# Reading a minibinder interface on a Sporomusa flagellar protein

The surface covered by this binder was a mostly helical patch with a greasy middle, arginines along its edges and short loops rich in serine and glycine. It belonged to a flagellar hook-associated protein 2 C-terminal domain-containing protein from Sporomusa, possibly just one domain of it. The binder, 73 residues long, laid two helices across the patch. Every structure and binding outcome here was computed, not measured.

Target sequence: MTGMRTITGIAAEGLASSYGANSTAVAAAGKQATAAQTEDAFFQIQQAAVGKQITEFAESVQVLNRRLRVFSSGGMFELYYSKSGSGEGFSSFARNSLRSLVDAYNNVNGMIKSSGYVTEEGKRLLNGVQGLLQGKEGQDYLNMGLMVDKDTGMIKLDEQKLVSFLGENAEQAKKLLVDKGFLAPMLQNIVEDVLGKKEDYYFCRPFSVSV

Starting binder: MSKRERREEKLEKLIKDYYPLMKKLDEMIEEAYKDYDPYDPEQKEKMDRLEDIREEIYESMLEEFREILEEAE

The predicted pose of the binder on its target:
């Protein structure tokens, strides 16, 4: 049995075999239903809500995964060393790519922060990134235009600083973004861990009570 | 300088900046395609990565093109 399930499977799992009613429709008719039927319908609404959040979270992680591809070894910085132009095209491409990566990261962070069903493991999922951006390399990331908001966990990007940093410190930018132990590999490891986990590792799926 | 002339200048610069980048990537893809074996997982992953970078460059150019047009009015 896998830990990953469809939204439909998640909604049905805790109530196994006995029920299939639309929880919203049953709640609307609740005064004519038995207490057991009303309780079951509410439980199925909760199951569907958690399932939707798990799906949206999984989708946001896949988007992040896709945005990380250009920051791999053999990725975008290979184009920089070609000396095939002014370098402004590279700076524009790198800026837009990092903007997209930051947006994808912030979307994952938002899915975690906005959910009432997140486990303690889910709450800590992105802590390593905060530690990286605020740790011993924190000043270097800040000089490149990256920082994390302690209150929200969101990454902020100063695109002007980034473009200037890329123009003057491209090797350092590559280190901070691509090299082992730095931003993109750390995010890739997080993504790989998430995609390897059961769907209920990061989100609490309500369990049916024992009958 | 008129708004139209400024827009044309920005579009010209966009093409000028990105063309060498796209040309180099096309060369890298051509080189990777020599003796390409799609059943070798490492070669397939490299080719897929280069194609993904190509798509990202196109998306980057399109976004900047859109921004230039929207800035004008």
């Amino acid at each position: 049995m896998t830990g990953m399930r469809t939204i439909t499977g998640i909604a049905a799992e805790g109530l196994a075999s006995s029920y299939g009613a639309n929880s919203t429709a049953v709640a609307a008719a609740g005064k004519q239903a038995t207490a057991a039927q009303t309780e079951d319908a509410f439980f199925q609404i909760q199951q569907a809500a958690v399932g939707k959040q798990i799906t949206e979270f999984a989708e946001s992680v896949q988007v992040l995964n896709r945005r990380l591809r250009v920051f791999s070894s053999g990725g975008m910085f290979e184009l920089y060393y070609s000396k095939s132009g002014s370098g402004e095209g590279f700076s524009s491409f790198a800026r837009n790519s990092l903007r997209s990566l930051v947006d994808a990261y912030n979307n994952v962070n938002g899915m975690i922060k906005s959910s009432g069903y997140v486990t303690e493991e889910g709450k800590r999922l992105l802590n390593g990134v905060q530690g990286l951006l605020q740790g011993k390399e924190g000043q270097d990331y800040l000089n490149m235009g990256l920082m994390v908001d302690k209150d929200t966990g969101m990454i902020k990007l100063d695109e002007q600083k980034l473009v200037s940093f890329l123009g003057e410190n491209a090797e350092q930018a590559k280190k901070l973004l691509v090299d082992k132990g730095f931003l993109a590999p750390m995010l890739q490891n997080i993504v790989e861990d998430v995609l390897g986990k059961k769907e209920d590792y990061y989100f609490c799926r309500p369990f049916s009570v024992s009958v | 300088m008129s708004k139209r002339e400024r827009r044309e200048e920005k579009l010209e610069k966009l093409i000028k900046d990105y063309y060498p980048l796209m040309k180099k990537l096309d060369e890298m893809i051509e080189e990777a395609y020599k003796d390409y074996d799609p059943y070798d997982p490492e070669q397939k992953e490299k080719m897929d990565r280069l194609e993904d970078i190509r798509e990202e460059i196109y998306e980057s150019m399109l976004e900047e093109f859109r921004e230039i047009l929207e800035e004008a009015e």

The binder's first helix lay near target L79, E88 and S92, while its second ran past target R69, V70, F93 and N96. A script chose the substitutions, and each mutant was built on and compared with the current lead, initially the starting binder.

## Y to L at position 18

Binder Y18, on the first helix, rested against target S92. Incorporating leucine was predicted to reduce affinity sharply, and the mutant could not be placed reliably on the target. Leucine lacks tyrosine's broad ring and hydroxyl, either of which may have suited this polar spot. The starting binder remained the lead.

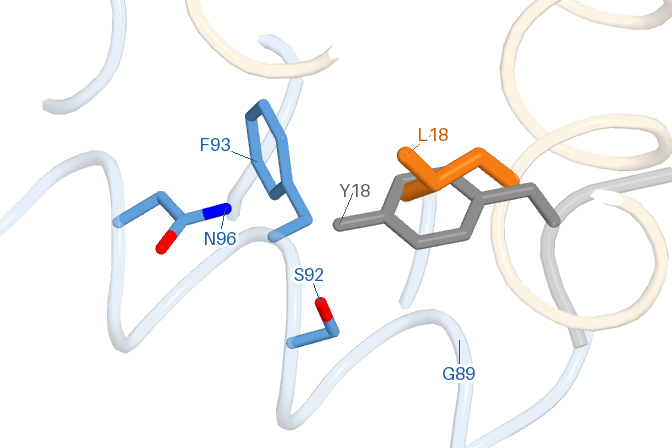
Y to L at position 18 near target S92, F93 and N96, with the old side chain gray, the new one orange and target residues blue. Throughout, dashed lines are the polar contacts of just the one model drawn; the text follows the consensus of the predictions, so the two can differ.

## K to F at position 13, L to M at 25, S to V at 60

Binder K13 formed a salt bridge with target E88, L25 touched target L79, and S60 lay against target F93 while hydrogen bonding to N96. In this model, the substitutions appeared to leave the binder much worse at binding, with no dependable binding mode. Phenylalanine cannot form that salt bridge, nor valine that side-chain hydrogen bond, but the blame could not be divided. None was kept.

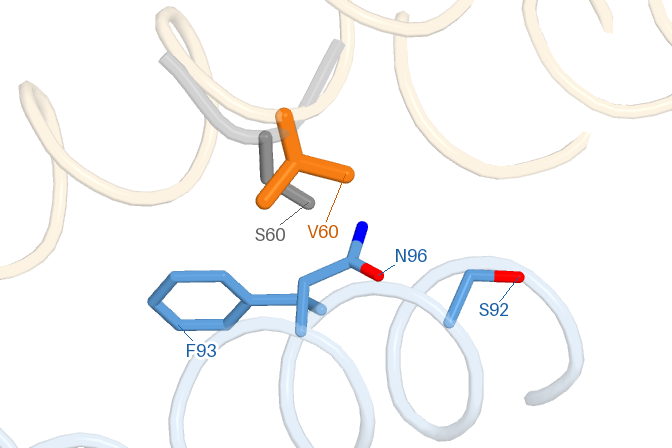
S to V at position 60, overlaid on the earlier design's pose beside target S92, F93 and N96.

## K to R at position 24, D to S at 48, E to D at 56

Binder K24 touched target L79 and S82, and D48 only grazed target R69. Binder E56 paired with target R67 and leaned on V70 and F93. With these substitutions in place, the target was predicted to be engaged better than by the current lead, and the mutant took over.

Binder R24 still touched target L79, S48 hydrogen bonded to target R69, and D56 bridged to both target R66 and R67. Binder D52 also picked up target R66. Fuller use of the arginine cluster plausibly helped, though no single substitution could claim the gain.

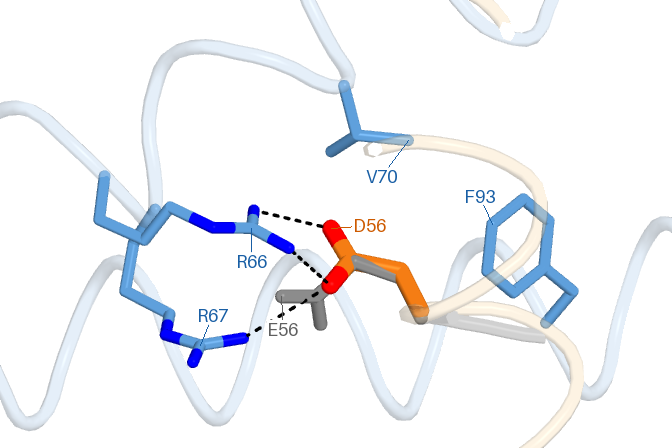
E to D at position 56 with target R66, R67, V70 and F93.

## S to D at position 48, D to E at 56, I to L at 57

This mutant reversed the changes at binder S48 and D56, which held the target's arginines, and altered binder I57, which sat against target F93. With all three in place, predicted binding stayed about level.

The hydrogen bond from position 48 vanished, and binder positions 52 and 56 let go of target R66, while L57 kept the contact with target F93. Either these changes mattered little or they offset one another. The lead was unchanged.

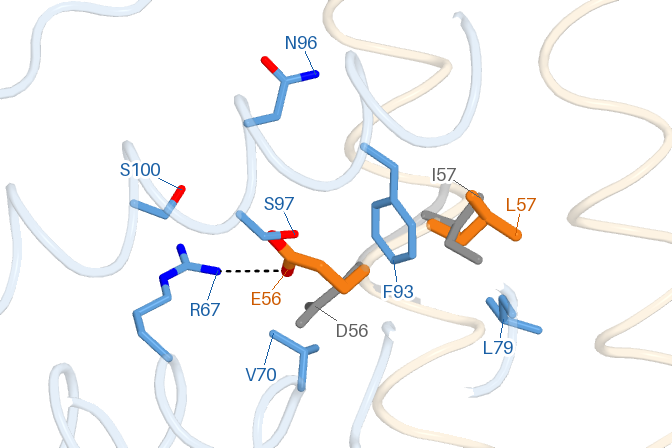
D to E at position 56 and I to L at 57, near target R67, V70, L79 and F93.

## D to S at position 17, M to F at 28, I to W at 53

Binder D17 sat against the like-charged target E88, M28 touched target E78, and I53 nestled against target V70 and F93. Our calculations indicated that the substitutions strongly disfavored complex formation, and no trustworthy pose emerged. Tryptophan may have been too large for the middle of the interface, although the other substitutions could have contributed. The mutant was dropped.

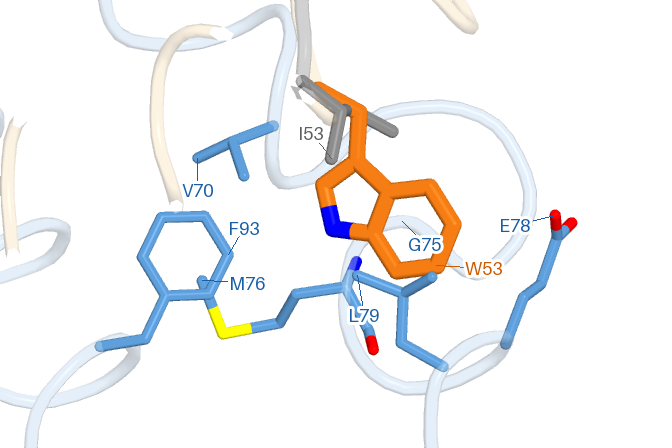
I to W at position 53, overlaid on the earlier design's pose among target V70, G75, L79 and F93.

## L to W at position 21, S to Q at 48, R to G at 49

Binder L21 met target L79, F90 and F93, and S48 hydrogen bonded to target R69. Binder R49 touched target R69 and S72 and paired with E78. Incorporating the substitutions was predicted to reduce affinity greatly, so they were discarded.

Binder W21 reached widely, from target L79 through the serine-rich loop to F90. However, Q48 only brushed target R69, G49 made no lasting contact, and binder E45 lost its bridge to that arginine. The big ring may have displaced neighbors, and glycine may have loosened the second helix.

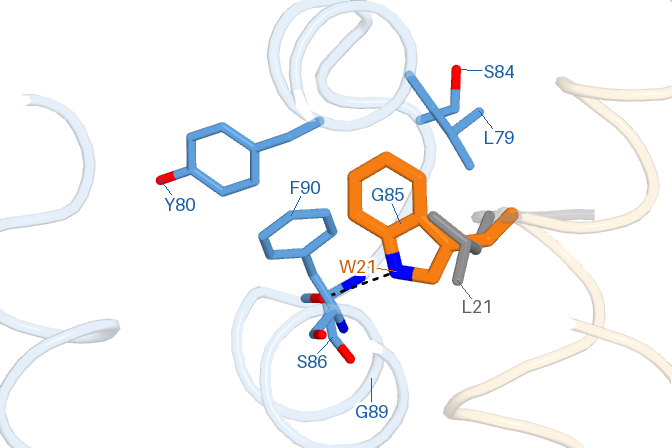
L to W at position 21 with target L79, Y80, the S84 to S86 loop and F90.

## E to Y at position 64

Binder E64, late in the second helix, formed a salt bridge with target R95 and a hydrogen bond with N96. In this model, tyrosine appeared to leave the binder far worse at binding, and its placement became uncertain. Trading a carboxylate for a bulky neutral ring probably broke this polar anchor. The lead kept its glutamate.

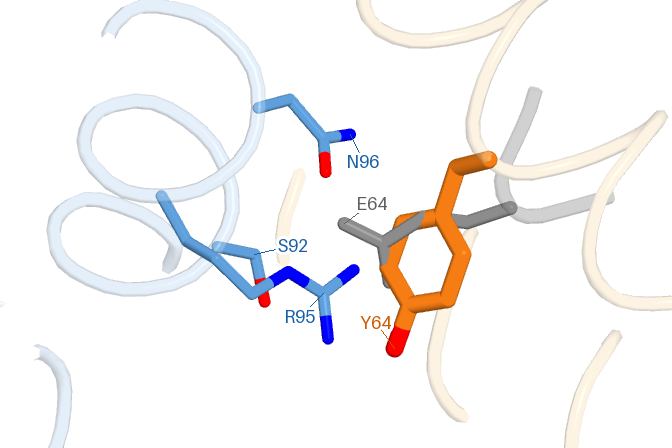
E to Y at position 64 beside target S92, R95 and N96.

## I to L at position 57

Binder I57 lay against target F93, and this time it changed alone. With leucine in place, the target was predicted to be engaged better than by the current lead, and the substitution was carried forward.

Binder L57 touched the same ring, while D17 gained target G89 and L21 lost target F93. Those shifts hardly explained the gain, but leucine's shape or stronger helix preference might. In hindsight, the earlier reversals at 48 and 56 may have masked its benefit.

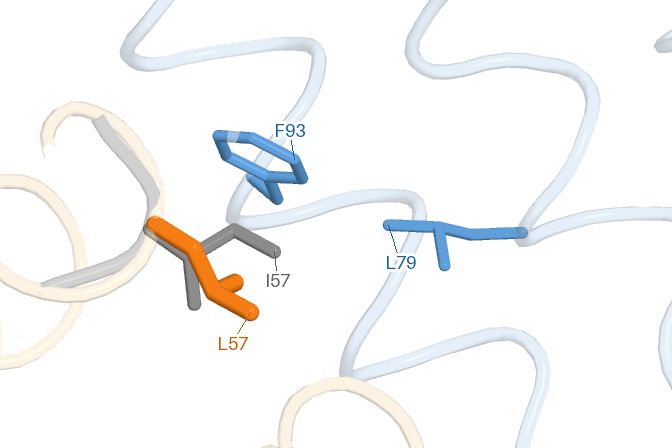
I to L at position 57 next to target L79 and F93.

## Y to K at position 19, D to E at 56, E to D at 64

Binder Y19 had no regular target partner. Binder D56 bridged target R66 and R67, and E64 held target R95 and N96. With the substitutions in place, computed binding stayed roughly level, and the lead stood.

Binder K19 remained off the interface, E56 kept target R67 but lost R66, and D64 preserved both its partners. Here, retaining the negative charges seemed to matter more than side-chain length.

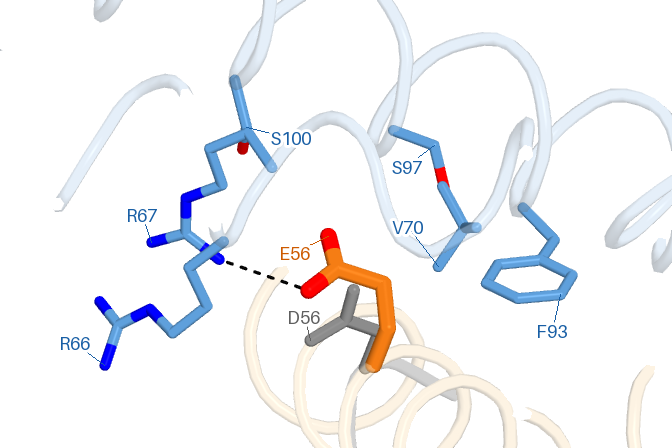
D to E at position 56 with target R66, R67, V70 and F93.

## E to Y at position 59

Binder E59 formed a salt bridge with target R67. Our calculations indicated that tyrosine was about neutral toward complex formation. It found no stable partner, so the bridge looked dispensable, perhaps because binder D56 also served that arginine. The substitution was not adopted.

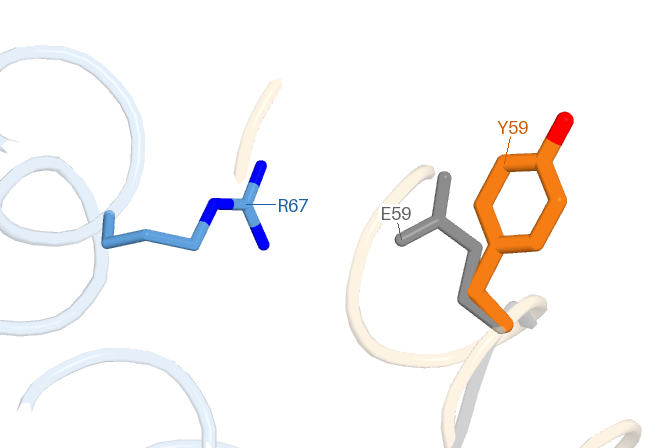
E to Y at position 59 beside target R67.

## M to Y at position 28, E to R at 45, R to Q at 49

Binder M28 touched target E78, E45 paired with target R69, and R49 lay along R69 while hydrogen bonding to the backbone of target G74. Incorporating these substitutions was predicted to reduce affinity markedly, and the lead was retained.

Binder Q49 hydrogen bonded to target R69, S72 and S73, but R45 scarcely met R69. Binder Y28 moved onto target L79, which binder R24 and L25 lost. Reversing a charge beside an arginine and disturbing that hydrophobic cover were both plausible costs.

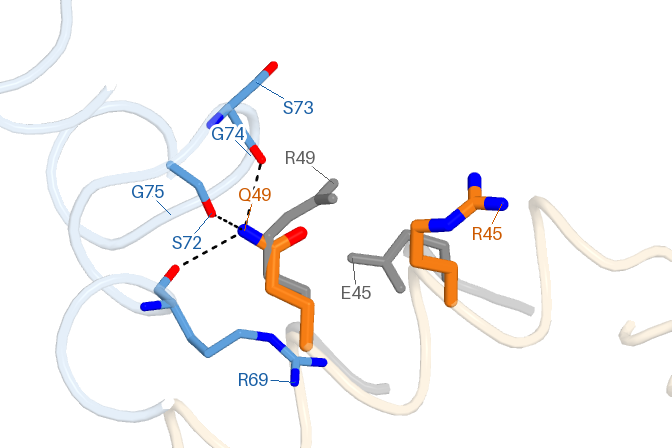
R to Q at position 49 and E to R at 45, near target R69 and the S72 to G75 loop.

## P to Y at position 20, R to Y at 49, E to W at 63

Binder P20 rested on target S84 and G85, R49 contacted target R69 and G74, and E63 just skimmed target R99. In this model, the aromatic trio appeared to leave the binder much worse at binding, and it was set aside.

Binder Y49 engaged target R69, S72 and G75, and W63 lay on target N96 and R99. Binder Y20 made only glancing contact with target S84, and L25 lost target L79. The added rings may have unseated the first helix, though the contacts identified no clear culprit.

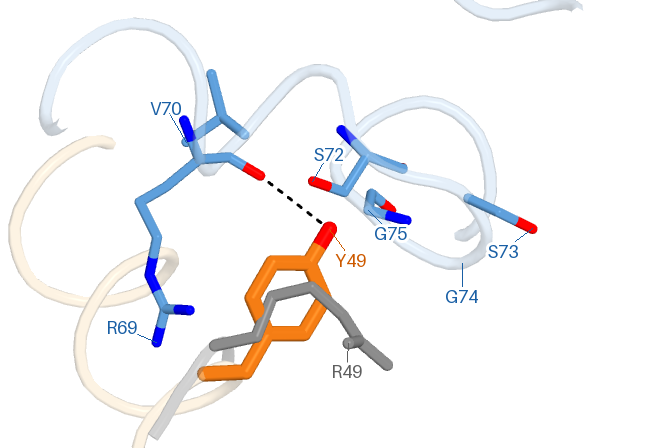
R to Y at position 49 with target R69, V70 and the S72 to G75 loop.

## P to I at position 20

Binder P20, against target S84 and G85, now changed alone. With isoleucine in place, the target was predicted to be engaged about as well as by the current lead. Binder I20 touched target S84 and S86, suggesting that this loop could accommodate another modest nonpolar side chain. Proline stayed.

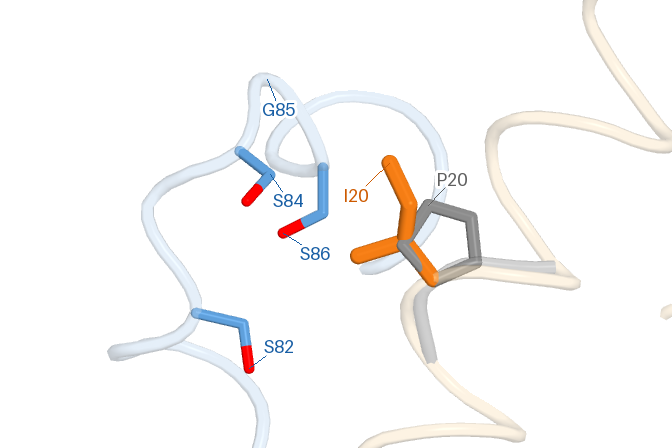
P to I at position 20 beside target S82, S84, G85 and S86.

## E to D at position 30, I to V at 53, E to Y at 63

Binder E30 made no consistent target contact, I53 met target V70, G75 and F93, and E63 lay at the fringe of target R99. With the substitutions in place, predicted binding rose, and the mutant became the lead.

Binder D30 stayed clear of the target. V53 kept isoleucine's partners and added target M76, while Y63 settled on target N96 and R99. Binder Y18 and E64 gained hydrogen bonds to target S92. The smaller valine may have allowed closer seating, and aromatic rings can stack on arginine, but neither effect was isolated.

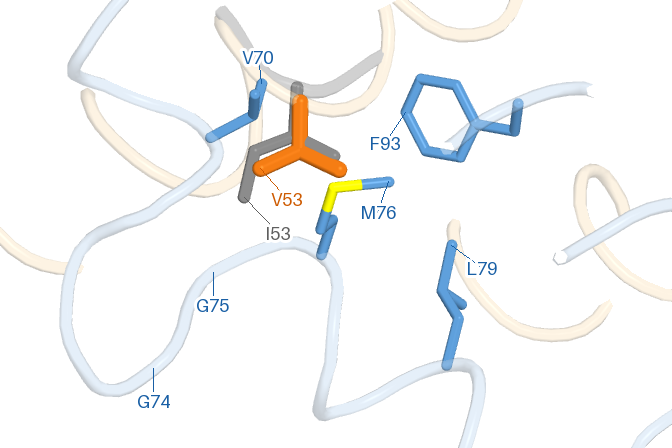
I to V at position 53 among target V70, G75, M76 and F93.

## K to I at position 23, E to D at 64, F to Q at 65

Binder K23 and F65 had no persistent target contacts, while E64 held target S92, R95 and N96. Our calculations indicated that the substitutions strongly disfavored complex formation, leaving no credible pose. Aspartate at 64 had been tolerated in an earlier combination, so suspicion fell partly on losing F65, which may have supported the binder's own fold. None was kept.

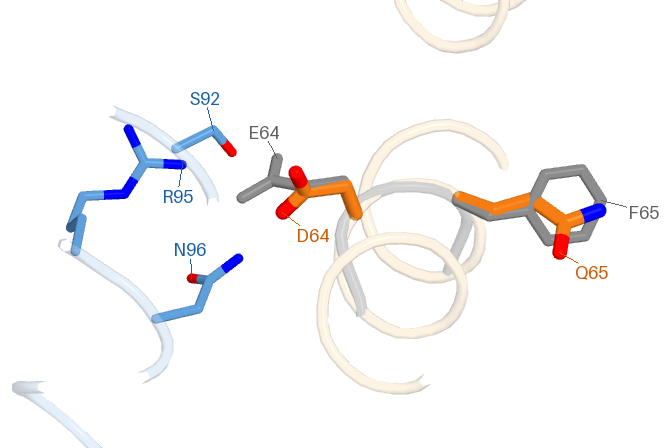
E to D at position 64 and F to Q at 65, overlaid on the earlier design's pose near target S92, R95 and N96.

## The resulting binder

The best design carried K to R at position 24, E to D at 30, D to S at 48, I to V at 53, E to D at 56, I to L at 57 and E to Y at 63. It was predicted to bind far better than the starting binder, with a confidently modelled interface.

Final binder: MSKRERREEKLEKLIKDYYPLMKRLDEMIDEAYKDYDPYDPEQKEKMSRLEDVREDLYESMLYEFREILEEAE

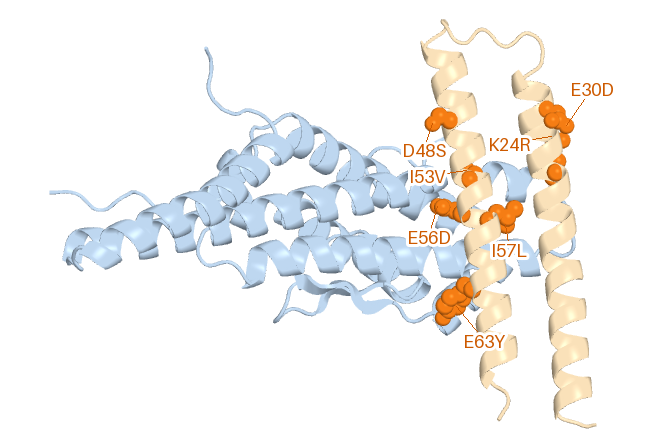
The final complex, with the target pale blue, the binder pale orange and side chains that differ from the start as orange spheres.

## What this target wanted

The predictions favored moderately sized aliphatic residues in the center: binder L21 and L25 on target L79, and V53 and L57 on target F93. Only leucine at 57 showed a benefit on its own. Around that center, they favored acidic residues at binder 45, 52 and 56 facing target R66, R67 and R69, with serine at 48 as a hydrogen-bond partner. Further along, the preferred arrangement had binder Y18 at target S92, a small polar S60 and a tyrosine at 63 by target N96, and a carboxylate at 64 against target R95. Binder positions 20 and 59 each tolerated an alternative.

The clearest changes to avoid were leucine at binder 18 and tyrosine at 64, each sharply unfavorable alone in the predictions. Tryptophan at 21 or 53, aromatics at 28, a positive charge at 45 and replacements of R49 or F65 all appeared in poorly scoring combinations, making them cautions rather than rules. A side chain that touched more of the target did not reliably improve predicted binding.